# Editing a minibinder against Immunity protein 30

The starting design is an 85-residue minibinder that rests two helices against Immunity protein 30 from Virgibacillus. All binding outcomes here, like the structures behind them, are computed rather than measured.

Target sequence: MEQKIIADVYRLGLLIHFFTVEEVIHWVDHYIEKNDVKDIPFAFFDLSLTKDRGRAIELLSQISHGYKGALSIQILLGLVYHNWNDANAKSIINEVHQLASLMNTDLLLSGTLMALVDQYEEALKGYGNPRICEHVRKEYEREAIEEIKDVLAHYETDAMLWVNAEDSMR

Starting binder: GKGEEKLADIAIEFLKRATDEEFKEVLLEVLAILWIGKRNPQEDKNVVLDNILELLEDSLSKNPPDSPESKDIKTLIEAVKELKK

Predicted complex (target, then binder):
């Protein structure tokens, strides 16, 4: 996987709080350890030595060279699906919402995901029915979650590019 | 720590504007020594700083005295000496 794409996945992942700065530093330190100093972009040393999330995002933007392709977004959508935990559905769906808002290249997908997130939020409210049976409200909630998961499932193969590239490319 | 981060920031600033490839390699080596020091906190800070000074003084001797590279190297040397106090 190209270094610019890896950096863009980490940049977007920091923006939506899917990754920590420590995870980014671990990737950078691993790269520095395995490469000759002459072959290491200086931004990697800058990134390894920072603790600041905003600075890390800025440096990842430099390493990614303003990458605008779809693959980094697709990888993150697949990673959200791959790591899905129903116990944390609200938090994970917020990551999907933030990621959809960051899309520049697939406005139909962005609109679809935002509409599904809105549907989930309405399901939590019982679609405005304050007398809704809790069993029925939970059923609406599950259905809304499954619709989001069905869209994300299309990107699981993209997530596997990331997972399989782990130690050897990052 | 905080002093080593400031030293790294100076080296990176000079690296962004540097045009001479040998000087760029010197600046990258400064960053690599700082990175090694970060990864080995048990090592004496003064050993790390002395390694940087040795590199910088060697590079200074190889550059014309009035060159922009020599000016930047002298700035880095002063920064390292300040950290050793």
């Amino acid at each position: 996987m190209e270094q610019k794409i890896i950096a863009d996945v980490y940049r977007l992942g920091l923006l939506i709080h899917f990754f920590t700065v420590e995870e980014v530093i671990h990737w950078v330190d691993h790269y520095i350890e395995k490469n000759d100093v002459k072959d290491i972009p200086f931004a990697f040393f800058d990134l390894s030595l920072t603790k600041d999330r905003g600075r890390a995002i800025e440096l990842l933007s430099q390493i990614s060279h303003g990458y605008k392709g779809a693959l980094s977004i697709q990888i993150l959508l697949g990673l959200v699906y791959h790591n899905w935990n129903d116990a944390n559905a609200k938090s994970i769906i917020n990551e999907v919402h933030q990621l959809a808002s960051l899309m520049n290249t697939d406005l139909l997908l962005s609109g679809t995901l935002m509409a599904l997130v809105d549907q989930y939020e309405e399901a939590l409210k019982g679609y405005g029915n304050p007398r809704i049976c809790e069993h029925v409200r939970k059923e609406y909630e599950r259905e809304a979650i499954e619709e989001i998961k069905d869209v994300l499932a299309h990107y699981e193969t993209d997530a596997m590019l990331w997972v399989n590239a782990e130690d050897s490319m990052r | 720590g905080k002093g080593e981060e400031k030293l790294a920031d100076i080296a990176i600033e000079f690296l962004k504007r540097a045009t001479d490839e040998e000087f760029k390699e010197v600046l990258l080596e400064v960053l690599a020594i700082l990175w090694i020091g970060k990864r080995n906190p048990q090592e004496d800070k003064n050993v790390v700083l002395d390694n940087i000074l040795e590199l910088l003084e060697d590079s200074l001797s190889k550059n014309p005295p009035d060159s922009p590279e020599s000016k930047d190297i002298k700035t880095l040397i002063e920064a390292v000496k300040e950290l050793k106090k």

From the binder's first helix, Ile12, Leu15 and Lys16 lie against the target's Phe42. On its second, Leu28 touches target Phe42 and Phe45, while Leu31 and Ala32 meet Phe45. Further along, binder Trp35 and Lys38 hydrogen-bond to target Ser48, and Trp35, Lys38 and Arg39 all engage target Asp29. Edits are numbered on the binder, and each candidate is built from and compared with the current lead, initially this design.

## p.Glu5Tyr, p.Leu28Phe and p.Leu31Gln

Together, p.Glu5Tyr, p.Leu28Phe and p.Leu31Gln are predicted to weaken binding sharply. Binder Glu5 only grazed target Leu49, but both leucines lay against Phe45. One becomes bulkier and the other polar, which may spoil that fit, though the candidate has no reliable placement to inspect.

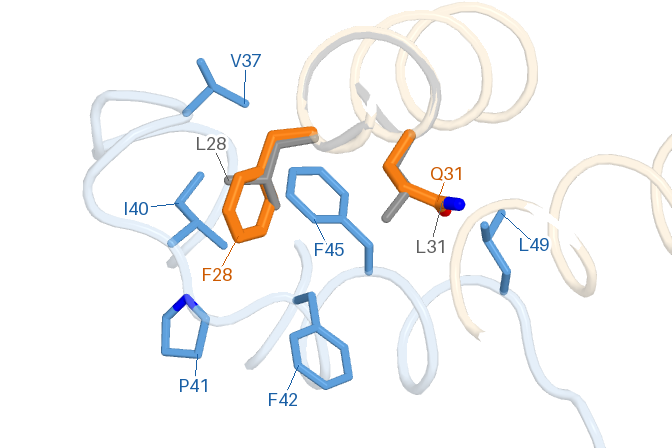
The p.Leu28Phe and p.Leu31Gln edits are laid onto the earlier pose near target Phe42 and Phe45, with old side chains gray, new ones orange and target residues blue. The close-ups each come from a single predicted structure, whose polar contacts are dashed; the text goes by what most predictions agree on, which may be fewer bonds.

## p.Leu28Gln

Alone, p.Leu28Gln is computed to be strongly unfavorable. The leucine covered target Phe42 and Phe45, and with glutamine the binder finds no convincing position. In these surroundings, an amide seems a poor substitute for hydrocarbon against the two rings.

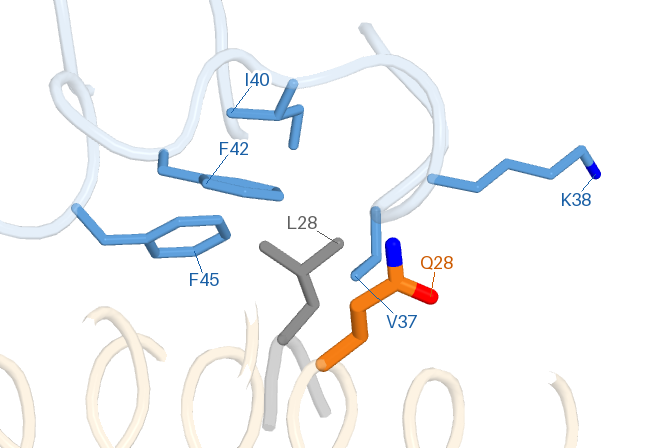
The p.Leu28Gln edit is shown with target Val37, Phe42 and Phe45.

## p.Glu5Asp, p.Leu15Tyr and p.Lys38Asn

With p.Glu5Asp, p.Leu15Tyr and p.Lys38Asn, predicted binding is essentially unchanged. Binder Asp5 makes no lasting contact, and Tyr15 takes over the leucine's contact with target Phe42. Asn38 gives up the lysine's salt bridge to target Asp29 and its hydrogen bonds to Ser48. New contacts may compensate, including a salt bridge from binder Lys16 to target Asp46. The starting design remains the current lead.

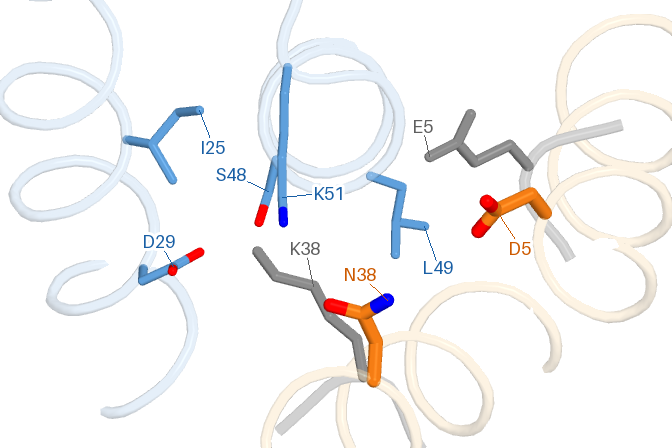
The p.Lys38Asn and p.Glu5Asp edits appear with target Asp29, Ser48, Leu49 and Lys51.

## p.Ala32Phe

The p.Ala32Phe edit is predicted to strengthen binding. From the second helix, alanine reached only target Phe45, whereas phenylalanine also meets Ile32 and Val37. The ring probably fills hydrophobic space that a methyl group left open. This candidate becomes the current lead.

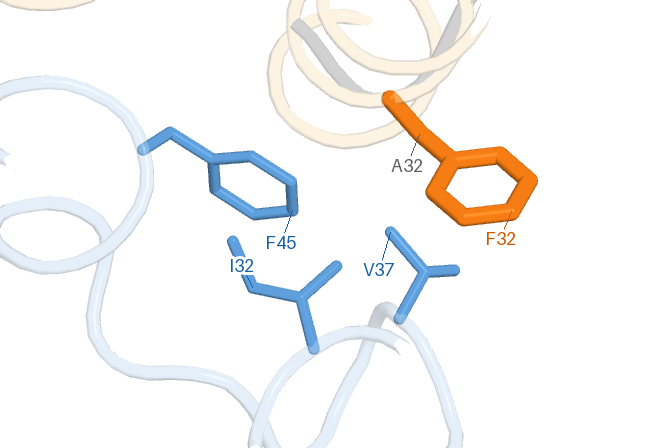
The p.Ala32Phe edit is drawn beside target Ile32, Val37 and Phe45.

## p.Lys16Glu, p.Leu28Lys and p.Arg39Lys

Combining p.Lys16Glu, p.Leu28Lys and p.Arg39Lys is computed to be highly unfavorable, and the binding geometry becomes uncertain. Binder Lys16 had rested on target Phe42, and Arg39 had formed salt bridges with Asp29 and Glu33. Putting a charge where Leu28 met the target's phenylalanines is a plausible cost, but the three effects cannot be separated.

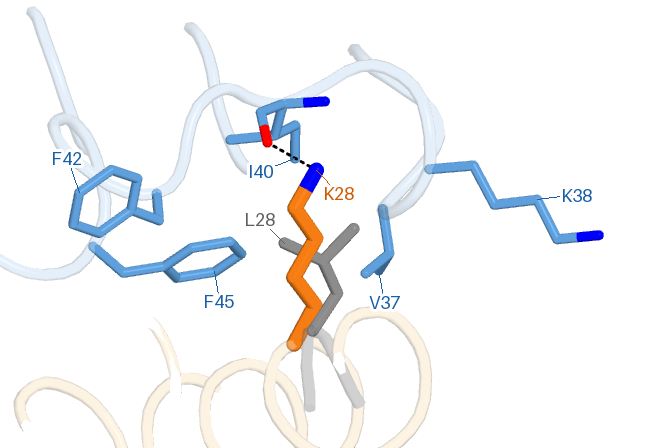
The p.Leu28Lys edit is shown among target Val37, Lys38, Phe42 and Phe45.

## p.Glu5Tyr, p.Leu28Gly and p.Lys38His

A large weakening of binding is predicted for p.Glu5Tyr, p.Leu28Gly and p.Lys38His, with no dependable model of the complex. Glycine removes the side chain that covered target Phe42 and Phe45 and may loosen the second helix. Histidine also replaces the lysine bonded to target Asp29 and Ser48, although an earlier candidate tolerated losing those bonds.

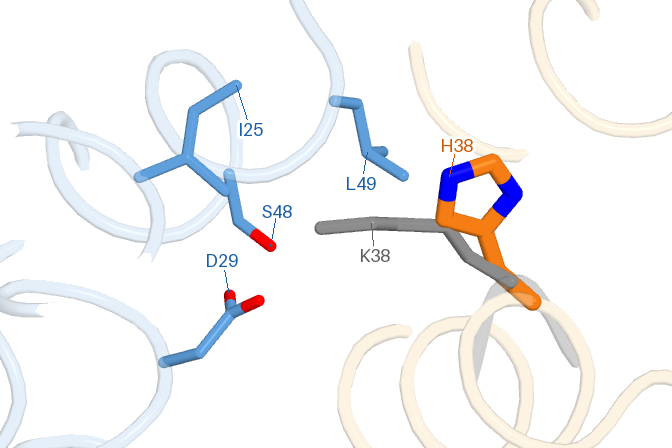
The p.Lys38His edit appears near target Asp29, Ser48 and Leu49.

## p.Leu28Gln alongside Phe32

Made in the design that carries Phe32, p.Leu28Gln is computed to be unfavorable. The glutamine leaves target Phe42 and Phe45 and merely brushes Val37 and Lys38, so it appears to surrender packing for little return. The binder does keep a defined position this time, perhaps steadied by Phe32.

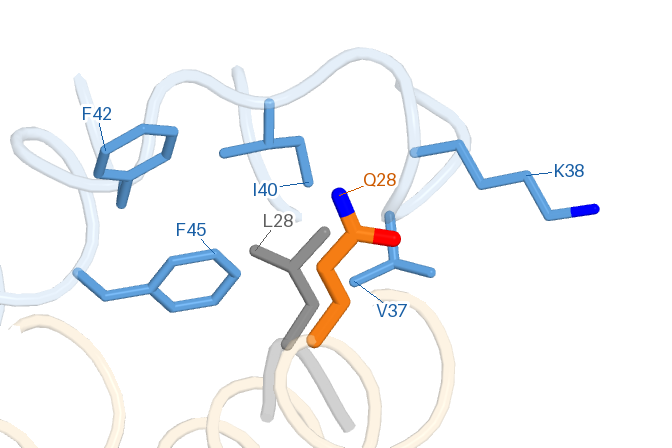
The p.Leu28Gln edit is drawn with target Val37, Lys38, Ile40, Phe42 and Phe45.

## p.Leu15Ser

On the first helix, p.Leu15Ser is computed to be favorable. Serine still touches target Phe42, but the contacts around that ring change: binder Ile12 and Lys16 let go, while Lys24 and Leu27 on the second helix move in. Binder Leu28 also reaches target Lys38. The smaller residue may let the second helix settle closer, though tyrosine here was tolerated in combination, so size is no simple rule. The current lead now carries Ser15 and Phe32.

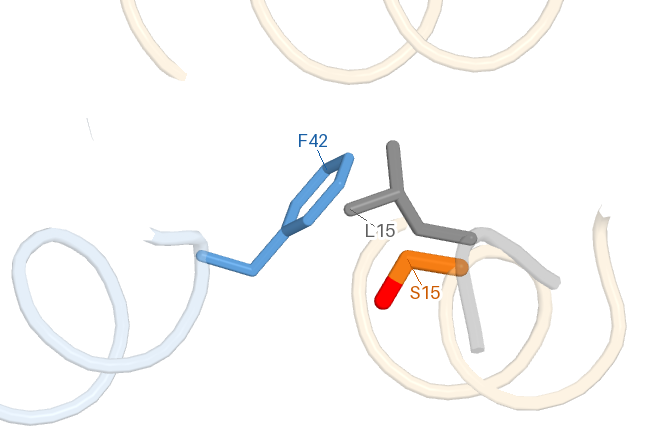
The p.Leu15Ser edit is shown beside target Phe42.

## p.Arg39Leu

Predicted binding holds about level with p.Arg39Leu. In the current lead, binder Arg39 only skims target Asp29 and Glu33, and leucine makes no persistent contact. There was apparently little to lose, and the arginine stays.

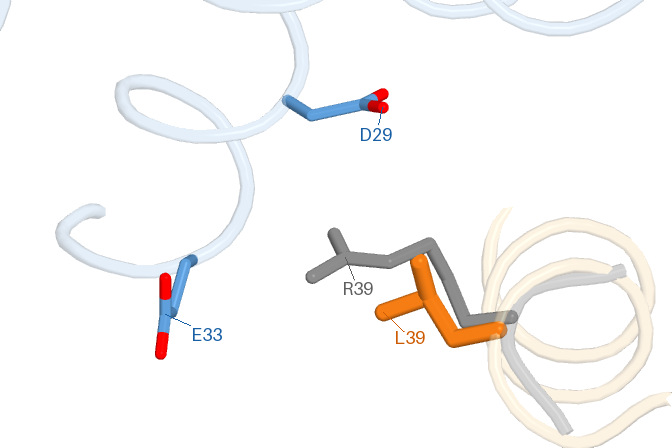
The p.Arg39Leu edit appears with target Asp29 and Glu33.

## p.Glu5Gln, p.Leu28Gln and p.Lys38Ala

As a set, p.Glu5Gln, p.Leu28Gln and p.Lys38Ala are predicted to strengthen binding. Binder Gln28 keeps the leucine's contacts with target Val37, Lys38, Phe42 and Phe45 and adds hydrogen bonds to the backbone of Lys38 and Ile40. Its amide now has partners, which may explain why it is accommodated here after two unfavorable appearances.

Binder Gln5 and Ala38 just graze target Leu49. The former lysine's bonds to target Ser48 disappear, as do Trp35's contacts with Ser48 and Phe45. However, binder Arg39 picks up the Ser48 backbone, and Glu25 meets target Lys38. No edit can take sole credit, and all three pass into the current lead.

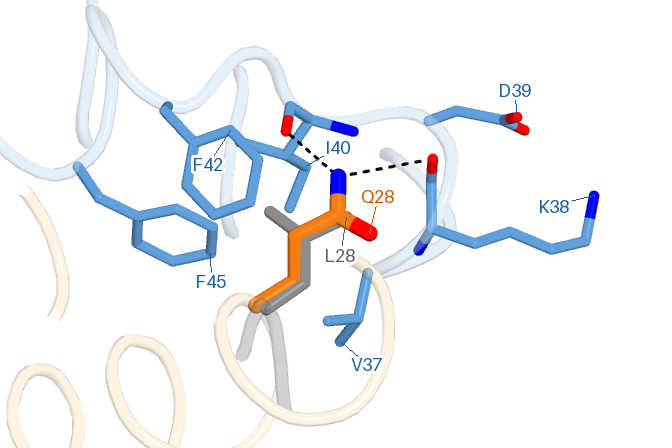
The p.Leu28Gln edit is shown among target Val37, Lys38, Asp39, Ile40, Phe42 and Phe45.

## p.Leu27Lys, p.Trp35Tyr and p.Ala38Gly

The candidate with p.Leu27Lys, p.Trp35Tyr and p.Ala38Gly is computed to be very unfavorable and cannot be placed with confidence. Binder Leu27 had lain on target Phe42, while Trp35 hydrogen-bonded to Asp29 and covered Ile32 and Glu33. A charge beside Phe42, a smaller ring at 35 and a flexible glycine in the helix could each contribute.

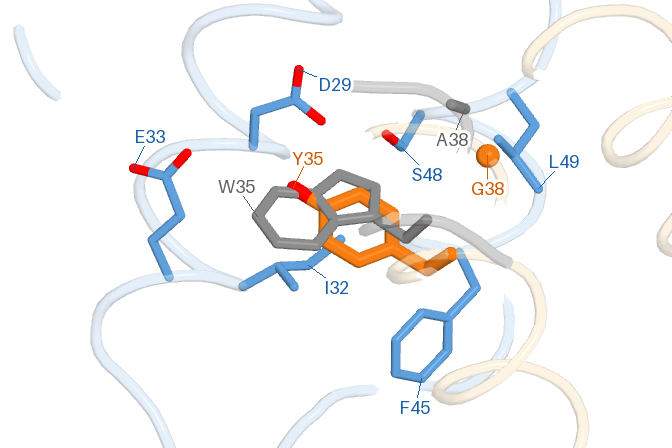
The p.Trp35Tyr and p.Ala38Gly edits are drawn with target Asp29, Ile32, Glu33 and Leu49.

## p.Gln28Tyr, p.Glu29Lys and p.Phe32Met

Binding is predicted to weaken greatly with p.Gln28Tyr, p.Glu29Lys and p.Phe32Met. Binder Tyr28 keeps the hydrogen bond to the target's Ile40 backbone but loses Lys38, as does binder Glu25. Lys29 drops the glutamate's contact with target Val37, while Met32 retains the phenylalanine's partners. The binder seems to lose its hold around target Val37 and Lys38, possibly aggravated by adding positive charge near that lysine.

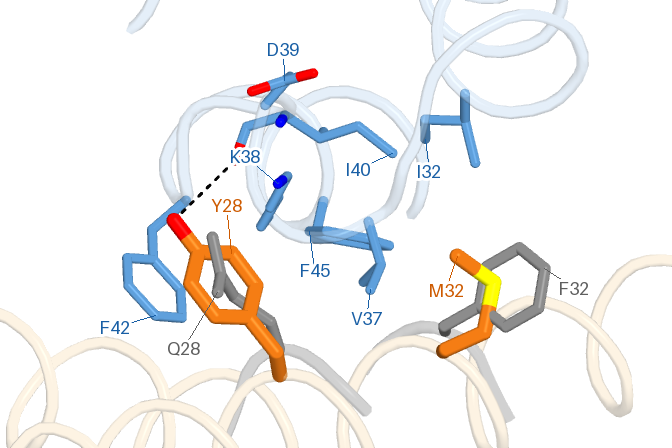
The p.Gln28Tyr and p.Phe32Met edits appear with target Ile32, Val37, Lys38, Ile40 and Phe45.

## p.Leu27Asn

By itself, p.Leu27Asn is computed to be severely unfavorable. Asparagine still touches target Phe42, but binder Ser15 loses that ring, Gln28 loses Phe45 and Glu25 loses target Lys38. Gains by binder Trp35 at target Phe45, Ser48 and Leu49 do not make up for it. Leucine probably supplies both a nonpolar surface and helical stability that asparagine lacks.

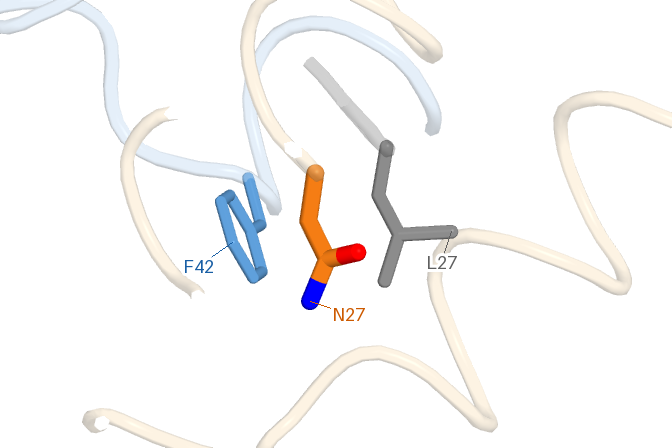
The p.Leu27Asn edit is drawn next to target Phe42.

## p.Ile12Thr, p.Ser15Gly and p.Leu27Ile

The combination of p.Ile12Thr, p.Ser15Gly and p.Leu27Ile is predicted to weaken binding. Binder Ile12 touches target Phe42 and Asp46 in the current lead, and threonine trades the ring contact for a hydrogen bond to Asp46. Gly15 hardly reaches Phe42, although Ile27 stays on it, and binder Gln28 slips off Phe45. Thinner coverage of the rings likely outweighs the new bond.

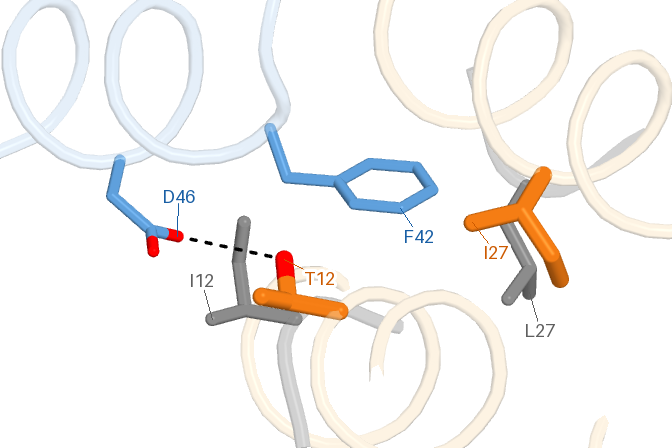
The p.Ile12Thr and p.Leu27Ile edits are shown with target Phe42 and Asp46.

## p.Ala8Leu, p.Lys24Val and p.Gln28Leu

The edits p.Ala8Leu, p.Lys24Val and p.Gln28Leu are computed to be roughly neutral. Binder Leu8 rests on target Leu49, which alanine only skimmed, and Val24 keeps the contact with Phe42. Leu28 preserves the glutamine's packing without its backbone hydrogen bonds. Either those bonds add little or gains elsewhere offset them, including hydrogen bonds from binder Trp35 and Arg39 to target Ser48. The current lead stands.

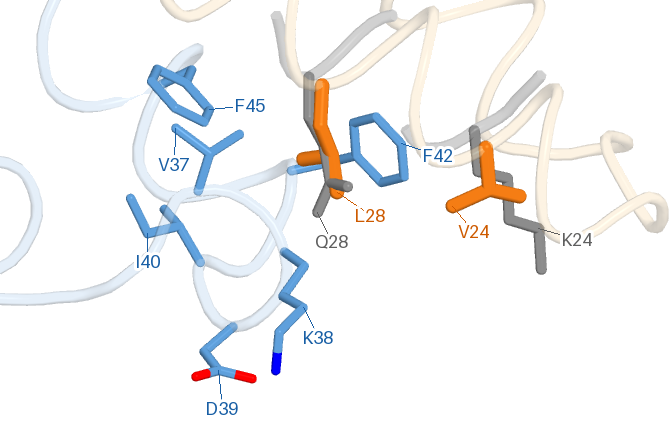
The p.Gln28Leu and p.Lys24Val edits appear with target Val37, Lys38, Ile40, Phe42 and Phe45.

## p.Ile12Pro, p.Leu31Phe and p.Phe32Trp

For p.Ile12Pro, p.Leu31Phe and p.Phe32Trp, the prediction is much weaker binding. Binder Pro12 loses target Phe42 and may distort the first helix. Phe31 adds target Leu49 to the leucine's contacts with Phe42 and Phe45, but Trp32 loses Ile32, and binder Gln28 comes away from Val37 and Phe45. The larger rings may crowd the interface, though their effect cannot be separated from the proline's.

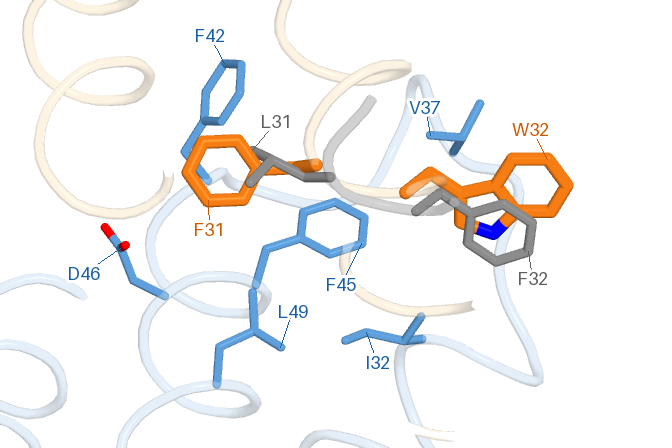
The p.Phe32Trp and p.Leu31Phe edits are drawn with target Ile32, Val37, Phe42, Phe45 and Leu49.

## The final design

The best design carries p.Glu5Gln, p.Leu15Ser, p.Leu28Gln, p.Ala32Phe and p.Lys38Ala. It is predicted to bind far more strongly than the start, with a confidently modelled interface.

Final binder: GKGEQKLADIAIEFSKRATDEEFKEVLQEVLFILWIGARNPQEDKNVVLDNILELLEDSLSKNPPDSPESKDIKTLIEAVKELKK

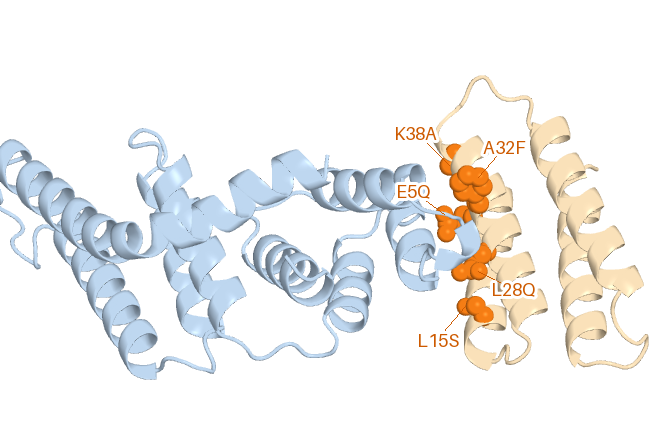
The whole final complex shows the target in pale blue and the binder in pale orange, with side chains that differ from the start as orange spheres.

## What this target wants

The predictions favor close coverage of target Phe42 and Phe45, mainly from the binder's second helix. They support leucine at binder position 27 and phenylalanine at 32, where the ring also reaches target Ile32 and Val37. Serine is preferred to leucine at 15. Ile12, Leu31 and Trp35 are worth keeping, although each was only changed alongside other residues.

Binder position 28 depends on its surroundings. Leucine is accommodated throughout, while glutamine suits the design in which it both packs and bonds to the backbone of target Lys38 and Ile40. Positions 38 and 39 look more forgiving, since each can lose its positive charge without a net predicted penalty.

The predictions argue against asparagine at binder position 27. With less certainty, because these edits came in groups, they also discourage lysine at 27 or 28, aromatic rings at 28, extra bulk at 31 and 32 together, and glycine or proline within the contacting helices.